Engineer: The target is the DUF3263 domain-containing protein from Rhodococcus: MDAAILEFACRWLPYGGPPPDEIWIGFGMTTPGFDRRLSKILESVAAREVPAEVRARLRTQLSERARRWTIRSRSTLSS

The starting minibinder is: MSRIEELTQEIARLIAQLNELAAKLYALQGAGAPEEEIQKTRRQISSLSKQAAQATRLLEEEIAKAQ

Predicted starting complex, target first:
Amino acid sequence: MDAAILEFACRWLPYGGPPPDEIWIGFGMTTPGFDRRLSKILESVAAREVPAEVRARLRTQLSERARRWTIRSRSTLSS
Amino acid sequence: MSRIEELTQEIARLIAQLNELAAKLYALQGAGAPEEEIQKTRRQISSLSKQAAQATRLLEEEIAKAQ
């Protein structure tokens, strides 16, 4: 499951991330639920097989998407 | 019924509807249904998924209030 989530996220990286219908159809998750799970996977040992450049792009994309779901301003941001 | 119980039931209802729509989408695609009908079903999935996400956030907020 975690490898499938990571692979899927990489596939959608050029397109701004997976849309809500694709996330539900593929994984039965809401967008915030999927993004939280992906964030955890990126901190795990399994994600180390993914190049650091790709992981950085995924983290940047996650930060941008989280902005839409939070009222608080972003105080720290790294890519 | 408590606010937490109400939101939990609402989320369960939304998930059931989402699963029905996903099954409908699969059947429509296998039957070669018109693209309009496929896209309508995808828009319904997207809309209900956003509603489920909002209900989940509200539930998390209610749980946090109780702690």
């Amino acid at each position: 499951m975690d490898a499938a989530i990571l692979e899927f996220a990489c596939r959608w990286l050029p397109y701004g991330g997976p849309p809500p219908d694709e996330i539900w159809i593929g994984f039965g998750m809401t967008t915030p639920g999927f993004d939280r799970r992906l964030s955890k996977i990126l901190e795990s040992v399994a994600a180390r097989e993914v190049p650091a450049e790709v992981r950085a792009r995924l983290r940047t994309q996650l930060s941008e998407r989280a902005r839409r779901w939070t009222i608080r301003s972003r105080s720290t941001l790294s890519s | 019924m408590s606010r937490i119980e109400e939101l939990t039931q609402e989320i369960a209802r939304l998930i059931a509807q989402l699963n029905e729509l996903a099954a409908k989408l699969y059947a429509l695609q296998g039957a070669g249904a018109p693209e309009e009908e496929i896209q309508k079903t995808r828009r319904q999935i997207s809309s209900l998924s956003k509603q489920a996400a909002q209900a989940t956030r509200l539930l998390e907020e209610e749980i946090a209030k109780a702690q």

Analyst: All structures and outcomes here are computed predictions, with no measurements behind them.

Engineer: Should Ile15Gln together with Arg57Ile be avoided in the binder?

Analyst: No, the pair boosts predicted binding, and this design becomes the parent. Position 15, on helix 1, rests against target Trp24 either way. On helix 2, Ile57 packs against target Trp69, which arginine only grazes. That nonpolar contact may help, though this design alone cannot separate the substitutions.

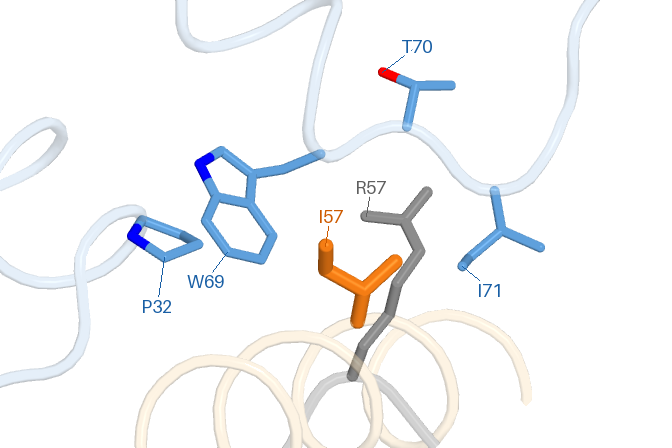
Arg57Ile near target Pro32 and Trp69, with the old side chain gray, the new one orange and target residues blue. Each close-up shows one of several predicted models, with close polar atoms joined by dashes; some don't hold up in repeat predictions, and the text doesn't count them.

Engineer: If the parent carries Ala22Ile, does binding get stronger?

Analyst: No, it is predicted to weaken sharply. Ala22, on helix 1, lightly touches target Trp24, and with isoleucine no reliable bound arrangement emerges. There may be room for only a small side chain.

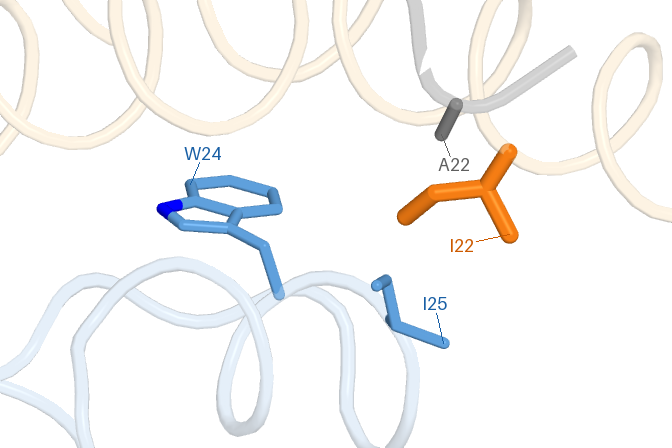
Ala22Ile beside target Trp24 and Ile25.

Engineer: With Ser49His, is binding tightened or loosened?

Analyst: Greatly loosened, by the look of the prediction. Ser49, on helix 2, brushes target Pro20, Met29 and Thr30. The histidine design cannot be placed with confidence, perhaps because the ring crowds those residues.

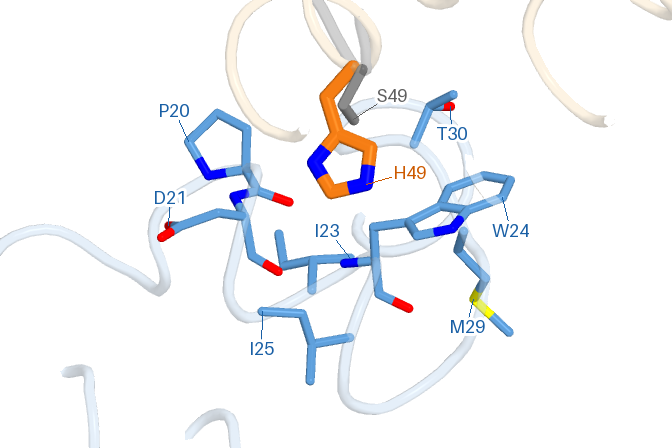
Ser49His laid onto the parent's pose, near target Pro20, Met29 and Thr30.

Engineer: Given Ser46Asp and Glu60Lys, does the binder hold on more firmly?

Analyst: No, its predicted hold is far weaker, with no dependable pose. On the parent's helix 2, Ser46 skims target Pro20 and Asp21, while Glu60 forms a salt bridge with target Arg36. Each substitution could bring like charges together, so either may be responsible.

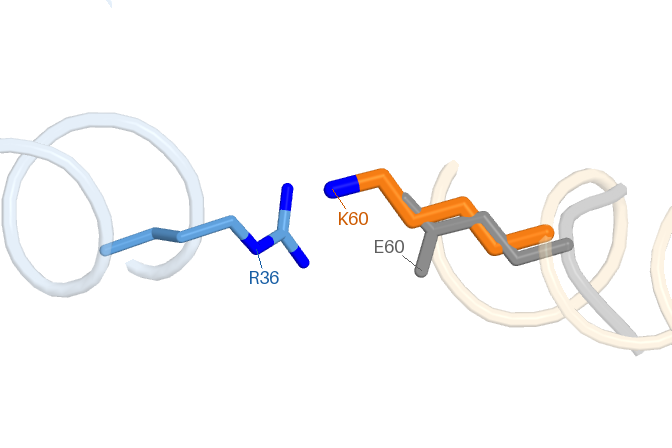
Glu60Lys laid onto the parent's pose, beside target Arg36.

Engineer: Does Arg42Tyr with Ser49Val raise, lower or preserve binding?

Analyst: It lowers predicted binding steeply, leaving the placement uncertain. Binder Arg42, on helix 2, forms salt bridges with target Asp21 and Glu22, which neutral tyrosine cannot make. Valine also adds a branch near target Pro20. Their separate costs are unknown.

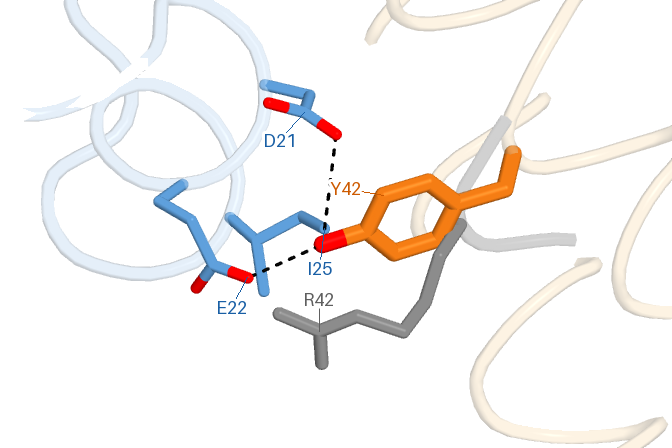
Arg42Tyr near target Asp21, Glu22 and Ile25.

Engineer: Is Leu18Ala with Ser49Lys a combination to avoid?

Analyst: Yes, modelled binding drops heavily, and no convincing complex forms. Leu18, on helix 1, lies against target Trp24. Alanine probably gives up that packing, while lysine puts a long, charged chain in the small serine's place.

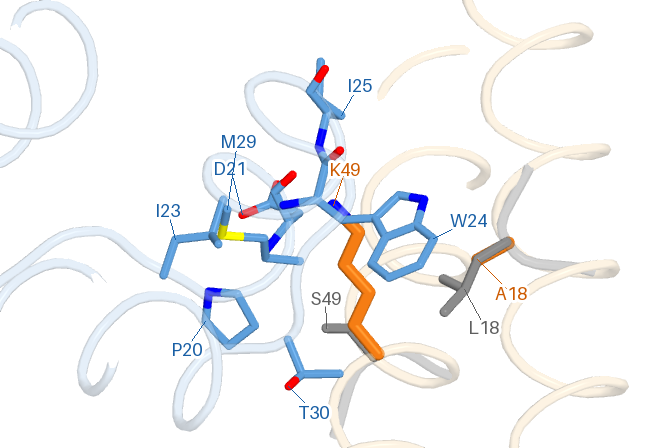
Ser49Lys and Leu18Ala laid onto the parent's pose, near target Pro20, Trp24 and Met29.

Engineer: If Leu18Ala comes with Ser49Asn, does binding get stronger than the parent's?

Analyst: No, it is expected to be much weaker, again without a settled pose. Asparagine is shorter than lysine and neutral, yet the pair fares poorly too. Lost packing against target Trp24 is a plausible shared cause, but neither design isolates it.

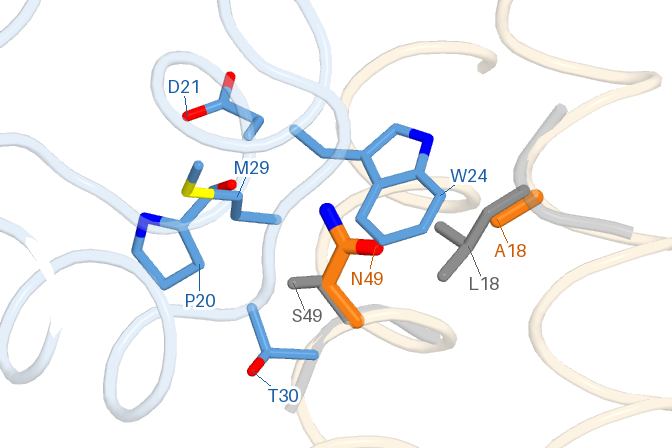
Ser49Asn and Leu18Ala laid onto the parent's pose, near target Pro20, Trp24 and Thr30.

Engineer: Does Lys50Ile tighten or loosen binding?

Analyst: It loosens predicted binding severely. Lys50, on helix 2, leans on target Pro20 and Trp69, whereas the isoleucine design has no trustworthy placement. A branched, nonpolar side chain may suit this spot poorly, though the contacts do not show why.

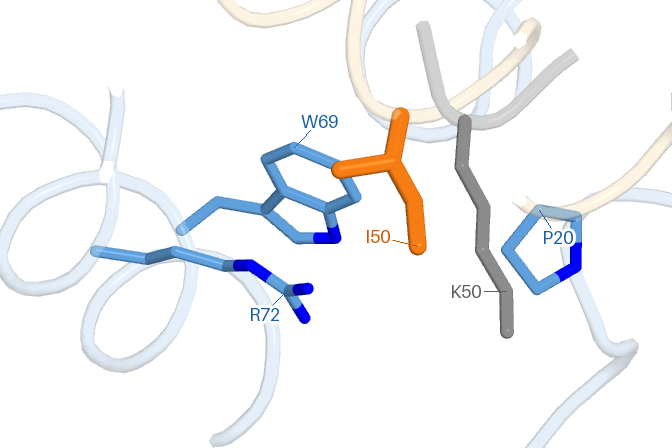
Lys50Ile near target Pro20, Trp69 and Arg72.

Engineer: Would Ala52Asn give the binder a firmer hold?

Analyst: No, a less firm one is predicted. Ala52, on helix 2, just reaches target Thr30, and asparagine packs against it. The added contact does not explain the loss; possibly the amide sheds water without gaining a hydrogen bond.

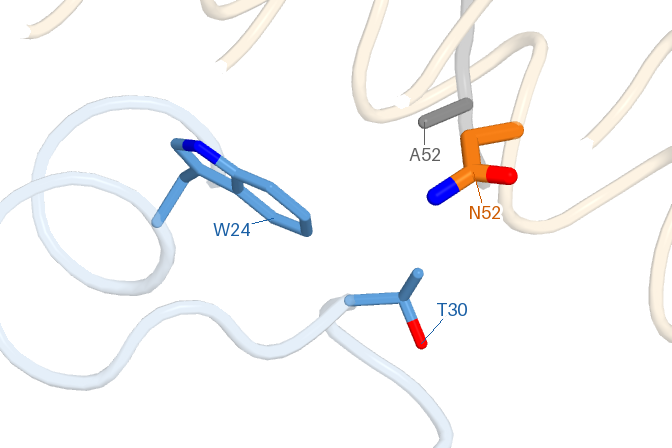
Ala52Asn near target Trp24 and Thr30.

Engineer: Does Gln15Ile raise, lower or preserve binding?

Analyst: It raises computed binding, making this the new parent. Both residues contact target Trp24, but nonpolar isoleucine probably suits the indole ring better. With position 15 restored, only Arg57Ile differs from the start, so that substitution is favorable by itself.

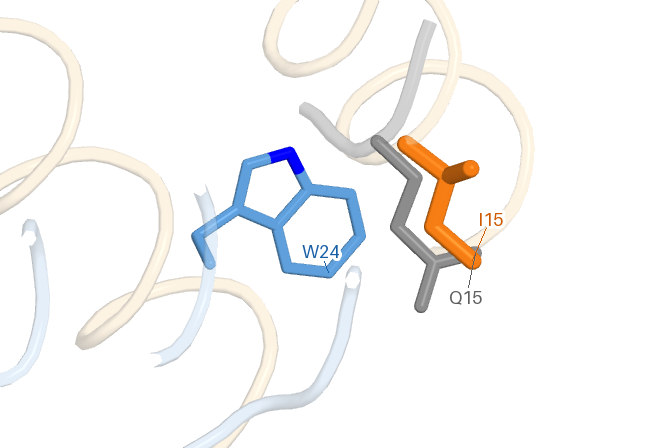
Gln15Ile beside target Trp24.

Engineer: Should Ser46Asp on its own be avoided?

Analyst: Yes, predicted binding falls a long way, and the pose becomes uncertain. Serine sits at the edge of target Pro20 and Asp21, where a carboxylate would plausibly be repelled by Asp21. The loss occurs even with binder Glu60 intact.

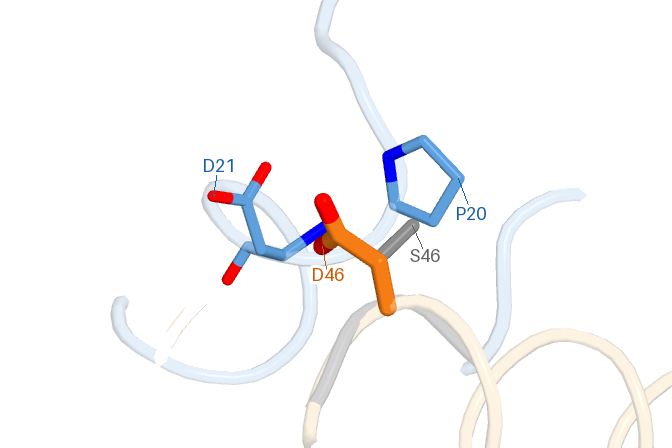
Ser46Asp laid onto the parent's pose, beside target Pro20 and Asp21.

Engineer: If the binder carries Ala22Glu, does binding strengthen?

Analyst: No, it weakens greatly in the prediction, with no clear docking arrangement. Glutamate and isoleucine differ in chemistry but both outsize alanine, which suggests limited space beside target Trp24.

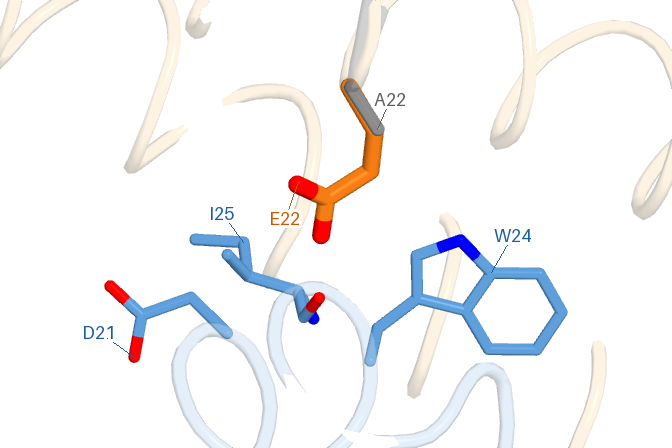
Ala22Glu laid onto the parent's pose, near target Asp21, Trp24 and Ile25.

Engineer: With Ile45His, is binding tighter or looser?

Analyst: Far looser, as modelled. Ile45, on helix 2, nestles against target Asp21, Trp24 and Ile25. Histidine yields no reliable complex, probably because its flat, polar ring fits this largely hydrophobic patch badly.

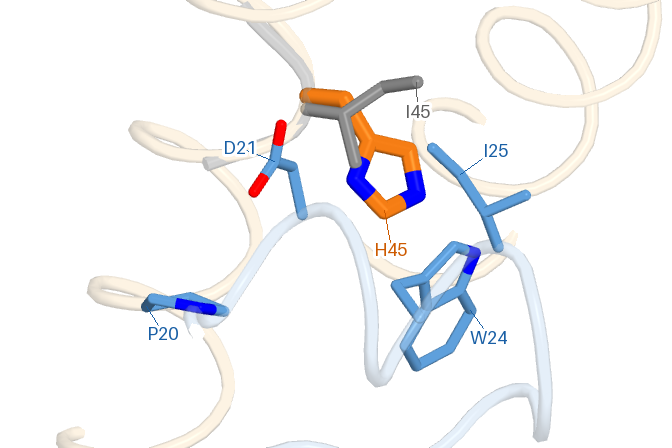
Ile45His laid onto the parent's pose, near target Asp21, Trp24 and Ile25.

Engineer: Would the binder hold more firmly with Ser49Asn and Gln54Val?

Analyst: No, less firmly, according to the prediction. Where serine makes only glancing contacts, Asn49 hydrogen-bonds to the backbone of target Pro20 and Met29 and packs against Pro20 and Trp24. On helix 2, Gln54 hardly reaches target Thr76, while Val54 meets Trp69, Arg72 and Thr76. However, binder Lys50 now lies near target Arg72. That repulsion might offset the new contacts, but the cause is unresolved.

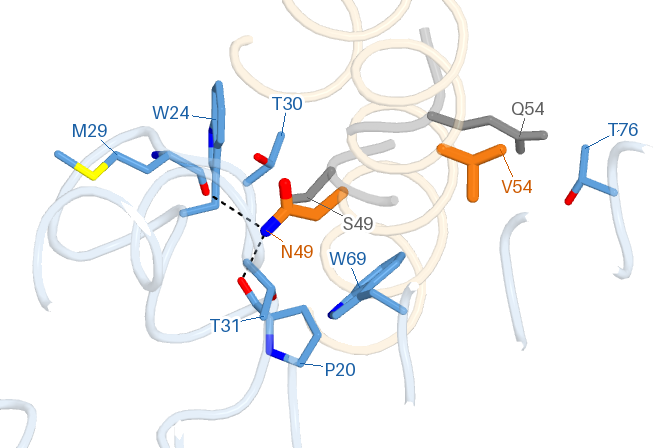
Ser49Asn and Gln54Val near target Pro20, Met29, Trp69 and Thr76.

Engineer: Is binding raised, lowered or preserved by Arg42Ala with Ala53Thr?

Analyst: Predicted binding is lowered drastically, and no pose is credible. Alanine at 42 cannot pair with target Asp21 and Glu22. Ala53, on helix 2, fits against target Thr30, Pro32 and Trp69, where threonine may be too bulky. Either could account for the loss.

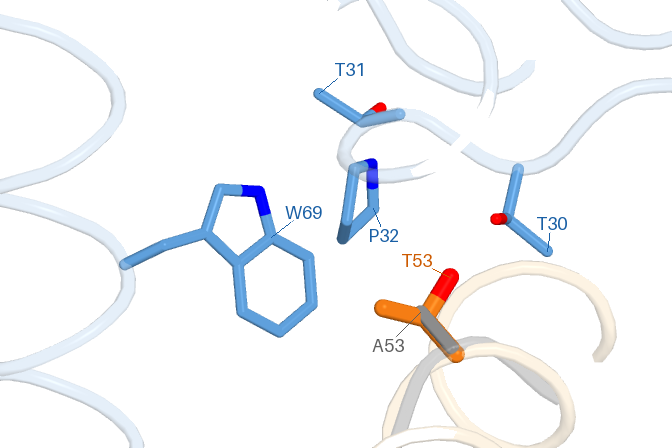
Ala53Thr laid onto the parent's pose, near target Thr30, Pro32 and Trp69.

Engineer: Should Glu60Ile be avoided?

Analyst: Yes, computed binding drops. The salt bridge to target Arg36 disappears, and isoleucine finds no lasting contact in its place, so the charge pair appears to contribute.

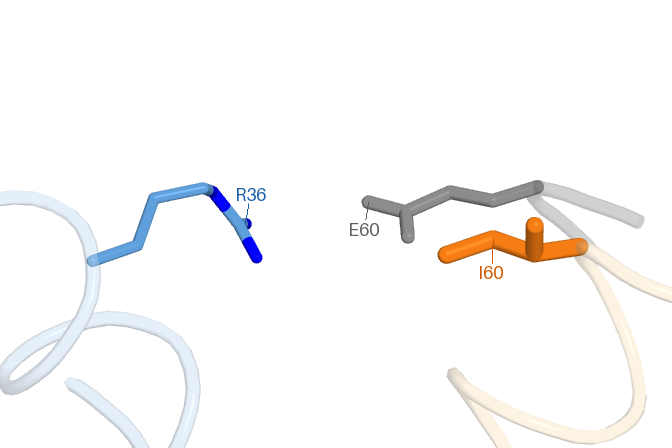
Glu60Ile beside target Arg36.

Engineer: If the parent carries Lys50Asp, does binding get stronger?

Analyst: Yes, it is predicted to get much stronger, and the substitution is kept. Lysine contacts target Pro20 in this parent, whereas aspartate rests against target Trp69. Binder Ser46 also gains a hydrogen bond to the backbone of target Asp21. Removing positive charge seems insufficient, since isoleucine does that too. A short, acidic side chain may let helix 2 seat better.

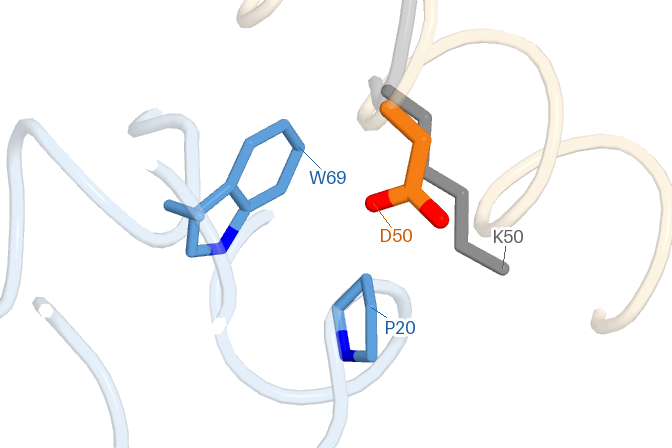
Lys50Asp near target Pro20 and Trp69.

Engineer: Which design is best overall?

Analyst: The one carrying Lys50Asp and Arg57Ile, with a confidently modelled interface and far better predicted binding than the start: MSRIEELTQEIARLIAQLNELAAKLYALQGAGAPEEEIQKTRRQISSLSDQAAQATILLEEEIAKAQ

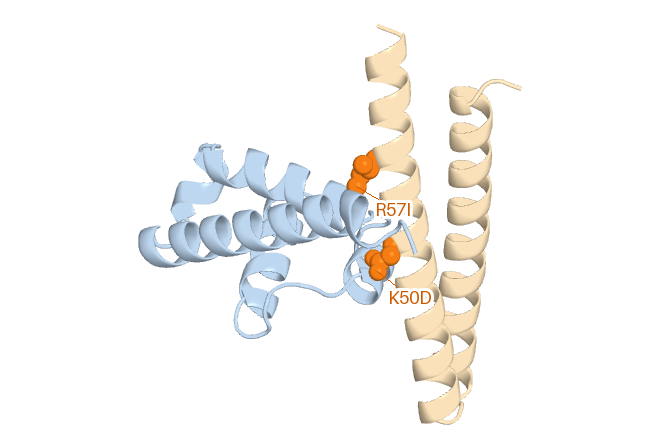
The final complex, with the target pale blue, the binder pale orange, and the Lys50Asp and Arg57Ile side chains as orange spheres.

Engineer: What does this target want from a binder?

Analyst: The predictions favor nonpolar packing around two target tryptophans. Binder Ile15, Leu18 and Ile45 cover Trp24, with Leu25 and Ile45 against neighboring target Ile25. Binder Ala53 and Ile57 meet Trp69, joined by Asp50, the best of the three residues compared at that position.

They also favor matched polar partners: binder Arg42 with target Asp21 and Glu22, binder Glu60 with target Arg36, and binder Ser46 with the target backbone at Asp21. Small residues are preferred at binder positions 22, 49 and 52, even though they make little contact.

The predictions argue against enlarging those three, and against histidine at 45, aspartate at 46, or isoleucine at 50 or 60. The case for keeping Leu18, Arg42 and Ala53 rests on contacts and paired substitutions, and that for Leu25 on its contact alone.